# Designing a minibinder against a redoxin domain

A tryptophan just ahead of two closely spaced cysteines is the landmark of this site on the target, a redoxin domain-containing protein from Bacteroidota. The binder is a helical miniprotein of 90 residues. All structures and binding effects here are computed rather than measured, so they may be mistaken.

Target sequence: MKTARNFTFRMLMILFAIPVLAGKNPDRIPRMDFDTFESLLHKDNDTLYIVNFWATWCKPCVKELPDFEKIRTEYNGQKVSVLLVSLDFPNKHEELLIPFVDKNNLQSEVIHLIDVDANKWIDKVSSSWSGAIPATLIYKGEFRKFHEGQMSYEELKTIVESEK

Starting binder: MSEEKQLEYAKQFYNLALKRLKERLEELGVGELWEKNLEEIIQKAQDFTKIFEAQVFKHMPDVTDEEVLKLIENFAEMFVDYMVERLQSQ

Structure prediction before any mutation:
């Protein structure tokens, strides 16, 4: 009977420790204000950055995500980076955004831009941007192209091949 | 969707956002922040309305009336959460 009691005590100690560690995990999808996020739009190196603004509630955004994932996969190991910037409602981070990323097996880097006063910062992304999504910024060094609206795989690939 | 209907939905969002903010400030016991900050509240509600219009009517042409009403609710909740935090941090 001592052995069974000792085993139960050890299992209880391990289980208690595990929940505490799990409660301290960092965000799987980082949440940023614009001031923190802005540096991701101005990296000065020879990588081509594809920055896509989207949300789970935006049907045309969701429809184009596979094309961005295809670019990410095709150019893996090359100097091409895909960043998926979610504009999902801040209170839907855990309810909608995280499950969507998991269900769709998104492999590109995802961040949640939670700075909802978009009128204050959209011009800092592109002076022509209305703030509406989907929208895509593509840049490398001095090259910078902004597109408001959907982009196909073929459109993305053309730009990547030209500027990589 | 007709331009008249788009304007009606934009007004619905604007009015709902303001109504919900006032109610939330009263529920939190800081209702005086409404009167003290009304000019900023109105300006921000107008700013959010412009973004709502561009998003829903320019880039979601297949959106249904039911989907628009759901987006109105979610955008209004987002506006209220933002404004409450902003007004209490002054």
């Amino acid at each position: 009977m001592k052995t069974a009691r000792n085993f139960t005590f050890r299992m209880l100690m391990i289980l208690f420790a595990i929940p505490v560690l799990a409660g301290k995990n960092p965000d799987r999808i980082p949440r940023m204000d614009f001031d923190t996020f802005e540096s991701l739009l101005h990296k000065d190196n020879d990588t081509l950055y594809i920055v896509n603004f989207w949300a789970t509630w935006c049907k045309p955004c969701v429809k184009e995500l596979p094309d961005f994932e295809k670019i990410r996969t095709e150019y893996n190991g090359q100097k091409v980076s895909v960043l998926l910037v979610s504009l999902d409602f801040p209170n839907k981070h855990e309810e909608l955004l995280i499950p969507f990323v998991d269900k769709n097996n998104l492999q590109s880097e995802v961040i949640h831009l939670i700075d909802v006063d978009a009128n204050k910062w959209i011009d800092k992304v592109s002076s022509s941007w209305s703030g509406a999504i989907p929208a895509t910024l593509i840049y490398k060094g001095e090259f910078r192209k902004f597109h408001e609206g959907q982009m196909s795989y073929e459109e993305l690939k053309t730009i990547v091949e030209s500027e990589k | 969707m007709s331009e008249e209907k788009q304007l009606e939905y934009a007004k619905q969002f604007y009015n709902l956002a303001l109504k919900r903010l006032k109610e939330r400030l009263e529920e939190l016991g800081v209702g005086e922040l409404w009167e003290k900050n009304l000019e900023e509240i109105i300006q921000k509600a107008q700013d959010f309305t412009k973004i709502f219009e561009a998003q829903v009517f320019k880039h979601m042409p297949d959106v249904t009336d039911e989907e628009v009403l759901k987006l109105i609710e979610n955008f209004a909740e987002m506006f209220v959460d933002y404004m409450v935090e902003r007004l209490q941090s002054q």

The binder's helix 3 lies against target W57 and F89, helix 2 runs from target D117 toward A132, and the loop between them reaches target P60 and E148. Each design is compared with the working design, meaning the best one so far.

## The glutamates of helix 3

Here's what E77K does to this binder: it sharply lowers predicted affinity. Binder E77 hydrogen-bonds to target N91, whereas the lysine version has no reliable docking arrangement. The charge reversal may be responsible, but there are no new contacts to check that against.

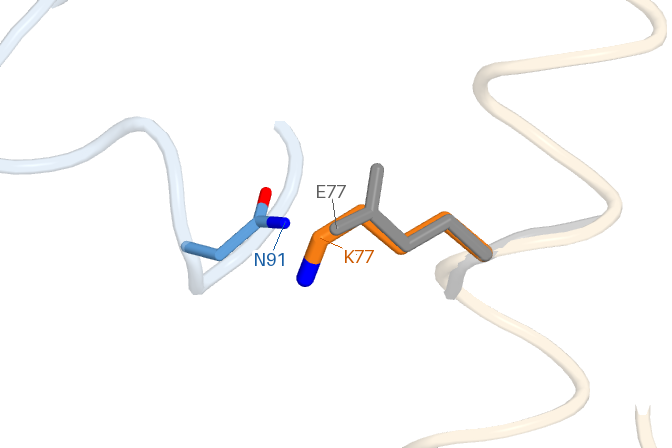
E77K is overlaid on the earlier pose near target N91, with the old side chain gray, the new one orange and target residues blue. Here and below, any dashes link polar atoms that lie close in one sampled model; some don't hold up in repeat predictions, and the text doesn't count them.

With E67K, the binder's predicted affinity falls steeply. Binder E67 forms a salt bridge with target K59, and after the change the binder cannot be placed with confidence. A lysine here probably turns that attraction into repulsion.

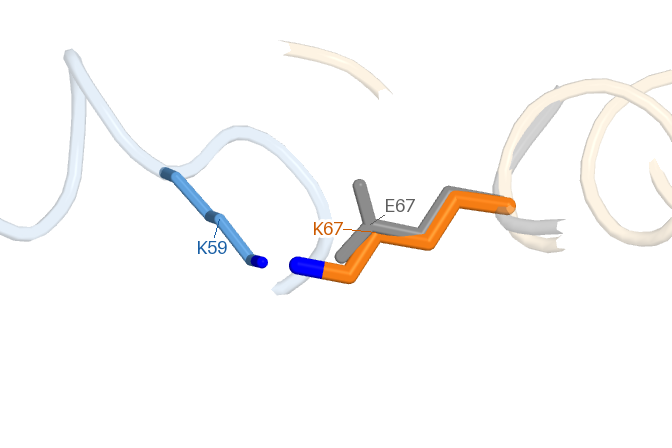
E67K is overlaid on the earlier pose beside target K59.

## Helix 2 and the neighboring hydrophobic patch

Now, when it comes to A54W, modelled binding gets much worse. Binder A54 only grazes target S130 and A132, and the tryptophan version finds no convincing fit. There is probably too little room against this target loop for an indole ring, and the starting binder remains the working design.

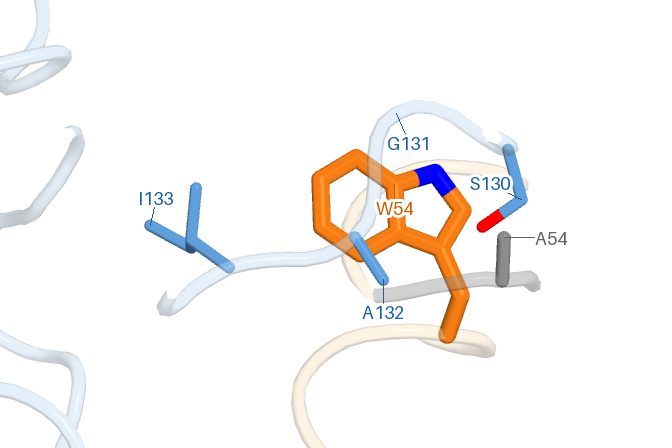
A54W is shown with target S130, G131, A132 and I133.

In the variant combining W34F and N74D, predicted recognition of the target improves over the working design. Binder position 34, in helix 2, makes no lasting target contact with either ring, while position 74, in helix 3, rests against target F89 before and after. The contacts don't explain the gain, and neither change can be credited alone. Both are carried forward.

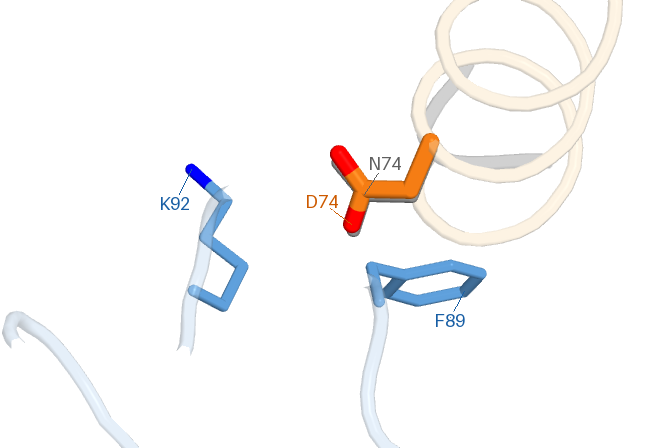
N74D is shown with target F89 and K92.

Here's what F48H does: it greatly reduces computed affinity. Binder F48 sits against target V116 and D117, but histidine only brushes V116. Binder K44 also stops packing against D117, although binder M60 gains contact with target C58. A more polar ring seems poorly suited to this spot beside a valine.

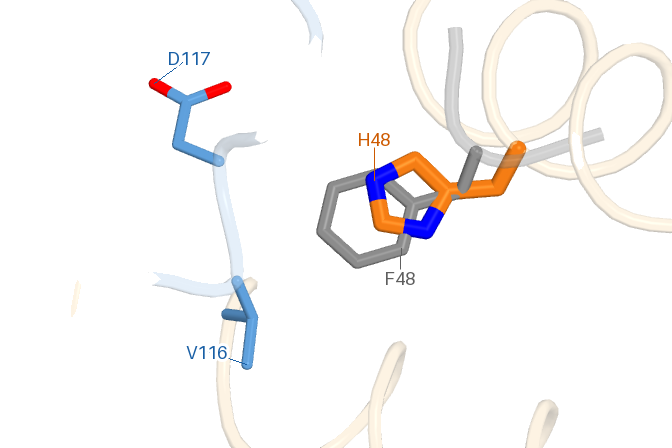
F48H is shown with target V116 and D117.

With E35D, predicted affinity stays about where it was. Neither acid at this helix 2 position engages the target steadily, so shortening the side chain while keeping its charge plausibly matters little. The working design keeps E35.

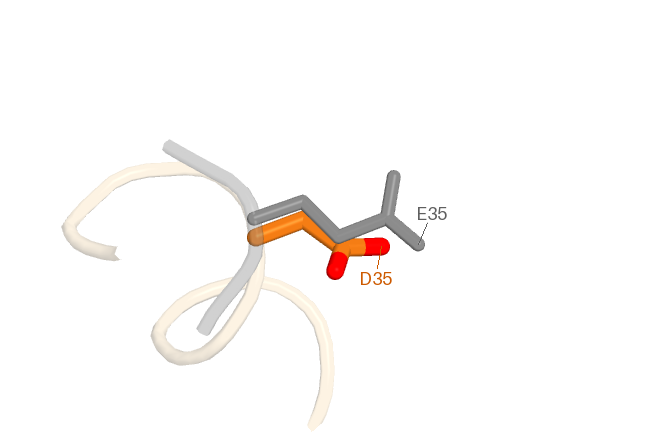
E35D is shown with no target residue near enough to draw.

When it comes to M78F, modelled binding gets far worse. Both side chains reach from helix 3 to target F89, P90 and V116. Elsewhere, binder K44 loses its packing and salt bridge with target D117, while binder M60 and E67 gain packing against target C58 and K59, respectively. A rigid ring may seat the binder less comfortably than flexible methionine does.

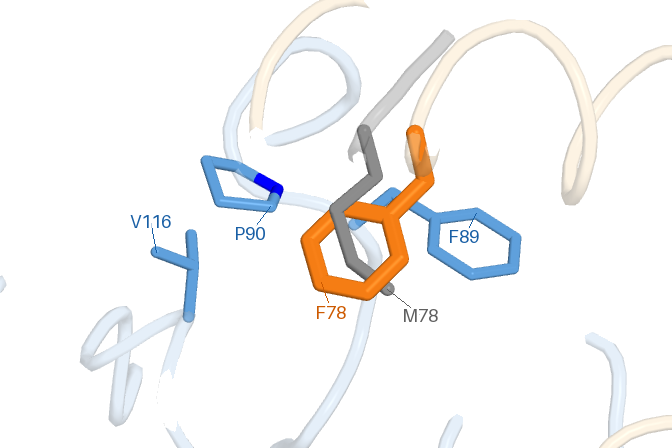
M78F is shown with target F89, P90 and V116.

In the I51E variant, predicted recognition is much poorer than in the working design. Binder I51, in helix 2, rests on target A118, whereas glutamate merely skims A118 and N119. Packing also disappears between binder K44 and target D117, and between binder D47 and target N119. The likely cost is putting a charge, which prefers water, where a hydrophobic side chain fits.

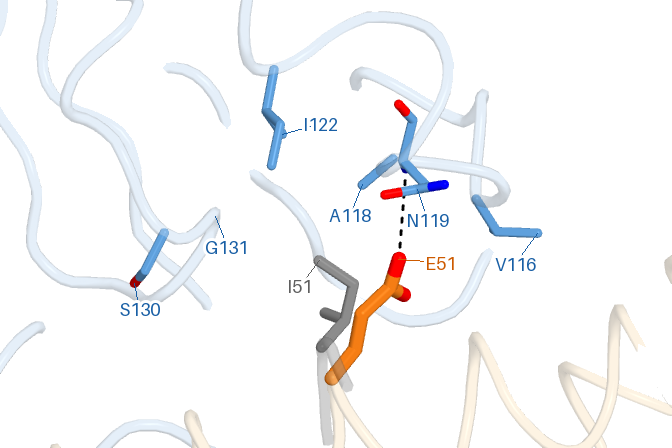
I51E is shown among target V116, A118, N119, I122, S130 and G131.

Here's what F48L does to the binder: it raises predicted affinity. Phenylalanine's contacts with target V116 and D117 disappear, and leucine makes no steady ones of its own. However, binder D47 no longer sits close to the like-charged target D117. Leucine may ease that repulsion while preserving the hydrophobic character that histidine lacks, though the same separation does not rescue F48H. F48L joins the working design.

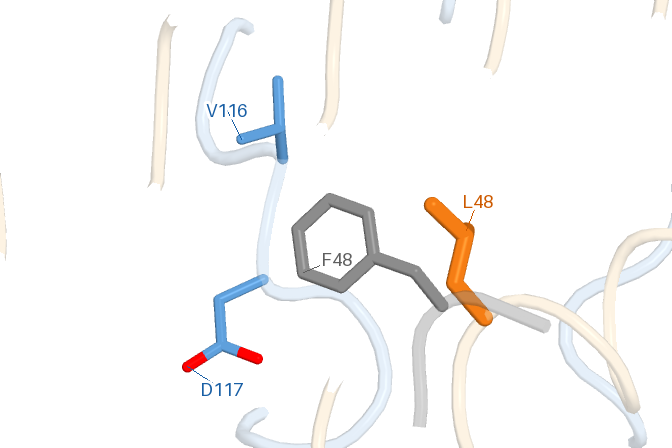
F48L is shown with target V116 and D117.

With K44M and M78N together, computed affinity drops a long way. Binder K44's salt bridge to target D117 gives way to a glancing methionine contact. Binder N78 still meets target F89 but loses P90 and V116, and binder M60 comes off target W57. Both the lost charge pair and the reduced hydrophobic cover could contribute, and this design cannot separate them.

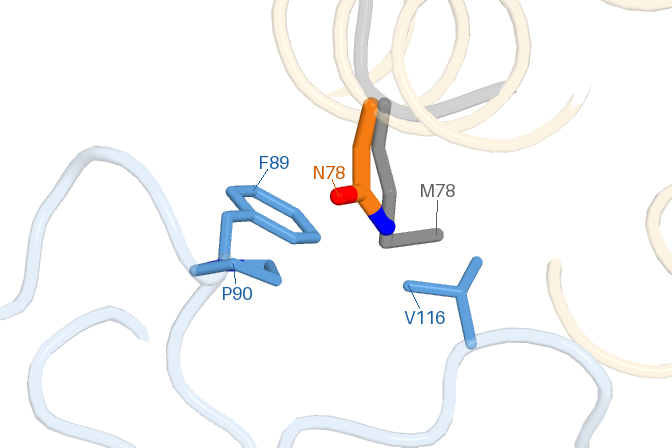
M78N is shown with target F89, P90 and V116.

## Around target W57 and F89

Now for L71V: modelled binding gets much worse. Binder L71 leans on target W57, while the shorter valine has no stable target contact. Binder M60 also loses W57 and binder M78 loses target P90, though binder E67 adds packing against target K59. Leucine's reach appears important, and valine's weaker preference for helices may add to the cost.

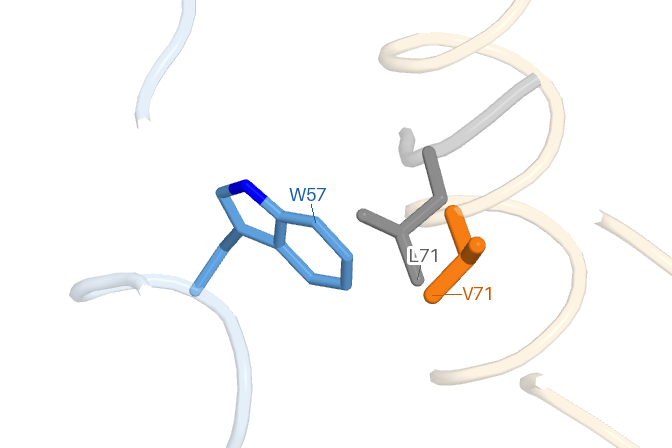
L71V is shown with target W57.

In the variant carrying M60F and F75L, predicted recognition is far poorer. In the working design, binder M60 touches target W57 and P60 from the loop, and binder F75 spans target W57 and F89 from helix 3. The altered binder has no trustworthy placement, so the loss cannot be assigned to either change from this design alone.

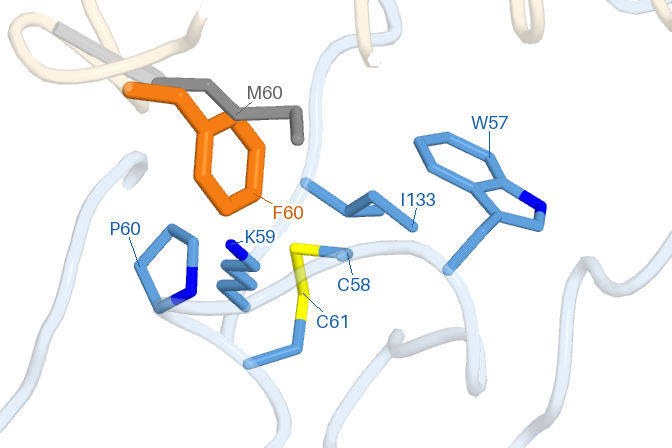
M60F is overlaid on the earlier pose near target W57, C58, K59, P60, C61 and I133.

Here's what F75L does by itself: it cuts predicted affinity severely. Leucine keeps target W57 but loses F89, and the binder shifts. Binder M78 and D81 now meet target K92, the latter through a salt bridge, and binder Y82 reaches F89. Meanwhile, binder Q55, M60 and D74 lose their packing against target A132, W57 and F89, respectively. Phenylalanine probably holds the orientation by bridging the target's aromatic rings. This change could account for the preceding loss, leaving the effect of M60F unknown.

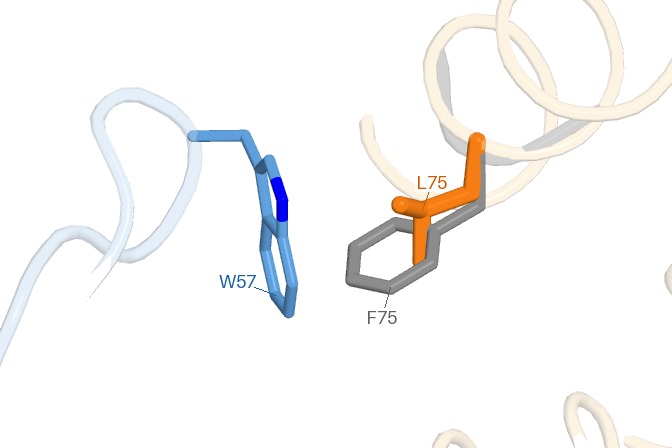
F75L is shown beside target W57, with the old binder overlaid on the new pose.

With E77D, expected affinity is essentially unchanged. The shorter acid gives up the hydrogen bond to target N91, and binder K44 comes near the like-charged target K120. That hydrogen bond therefore looks dispensable, which suggests the trouble with E77K lies in the lysine or the missing negative charge. E77 stays.

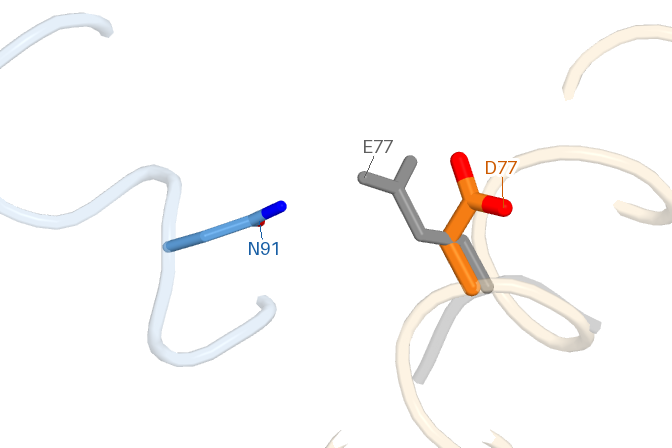
E77D is shown with target N91.

When it comes to M60Q, predicted binding gets better. Glutamine keeps methionine's contact with target P60, gives up W57 and hydrogen-bonds to the backbone of target I133. Binder Q55 relinquishes its own bond to that backbone, along with its packing against A132 and I133, while binder I51 and A54 settle onto target A118 and A132. An amide of roughly methionine's length seems well suited to reaching this polar backbone. M60Q is carried forward.

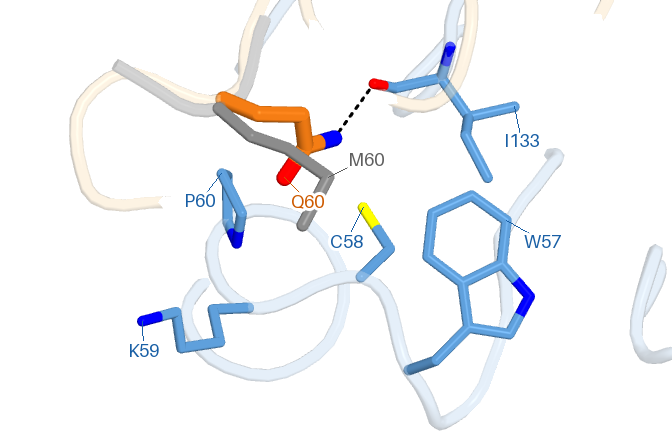
M60Q is shown with target W57, C58, K59, P60 and I133.

In the M78F variant of this updated working design, modelled recognition is poorer. The ring again meets target F89, P90 and V116, just as methionine does. Yet binder K44, K58 and L71 lose packing against target D117, E148 and F89, respectively. A loss in both backgrounds suggests that accommodating the ring disturbs the wider interface, and M78 stays.

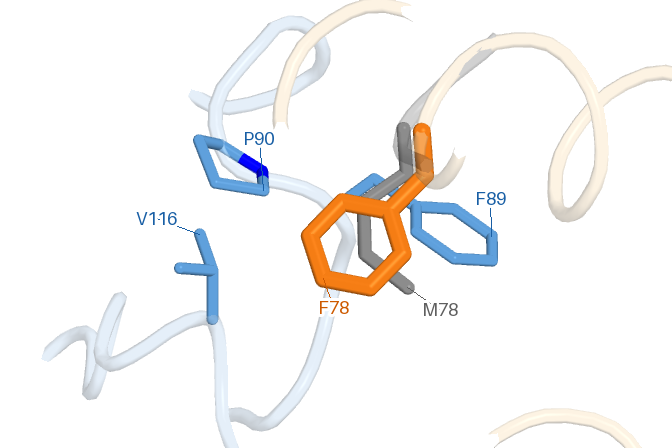
M78F is shown in the updated binder with target F89, P90 and V116.

## The interface as a whole

The best design combines W34F, F48L, M60Q and N74D. It has a confidently modelled interface and is predicted to bind far better than the starting binder.

Final binder: MSEEKQLEYAKQFYNLALKRLKERLEELGVGELFEKNLEEIIQKAQDLTKIFEAQVFKHQPDVTDEEVLKLIEDFAEMFVDYMVERLQSQ

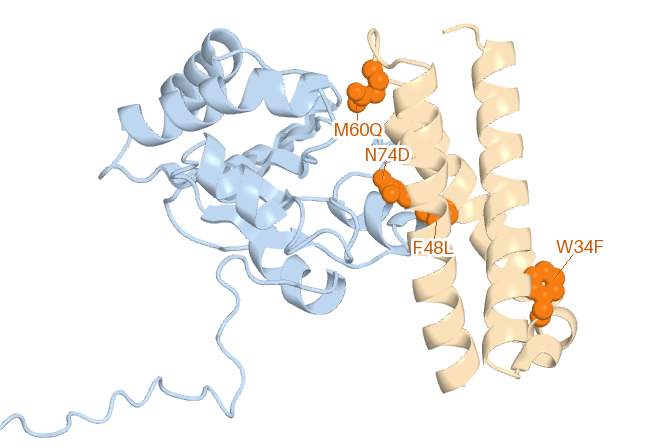
The whole final complex is shown with the target pale blue, the binder pale orange and side chains that differ from the start as orange spheres.

The predictions favor a hydrophobic face on helix 3: binder L71 and F75 against target W57 and F89, and flexible M78 across target F89, P90 and V116. Around it, they favor an acid at binder 67 facing target K59, and probably a lysine at 44 facing target D117, although K44 is never changed alone. Either acid serves at binder 77.

On helix 2, the preferred side chains are leucine at 48, hydrophobic isoleucine at 51 and something small at 54. In the binder's loop, glutamine at 60 reaches the target's I133 backbone, while K58 and H59, both untested, engage target E148.

The changes to avoid, going by these predictions, are lysine at binder 67 or 77, histidine at 48, an acid at 51, bulky rings at 54 or 78, and smaller side chains at 71 or 75.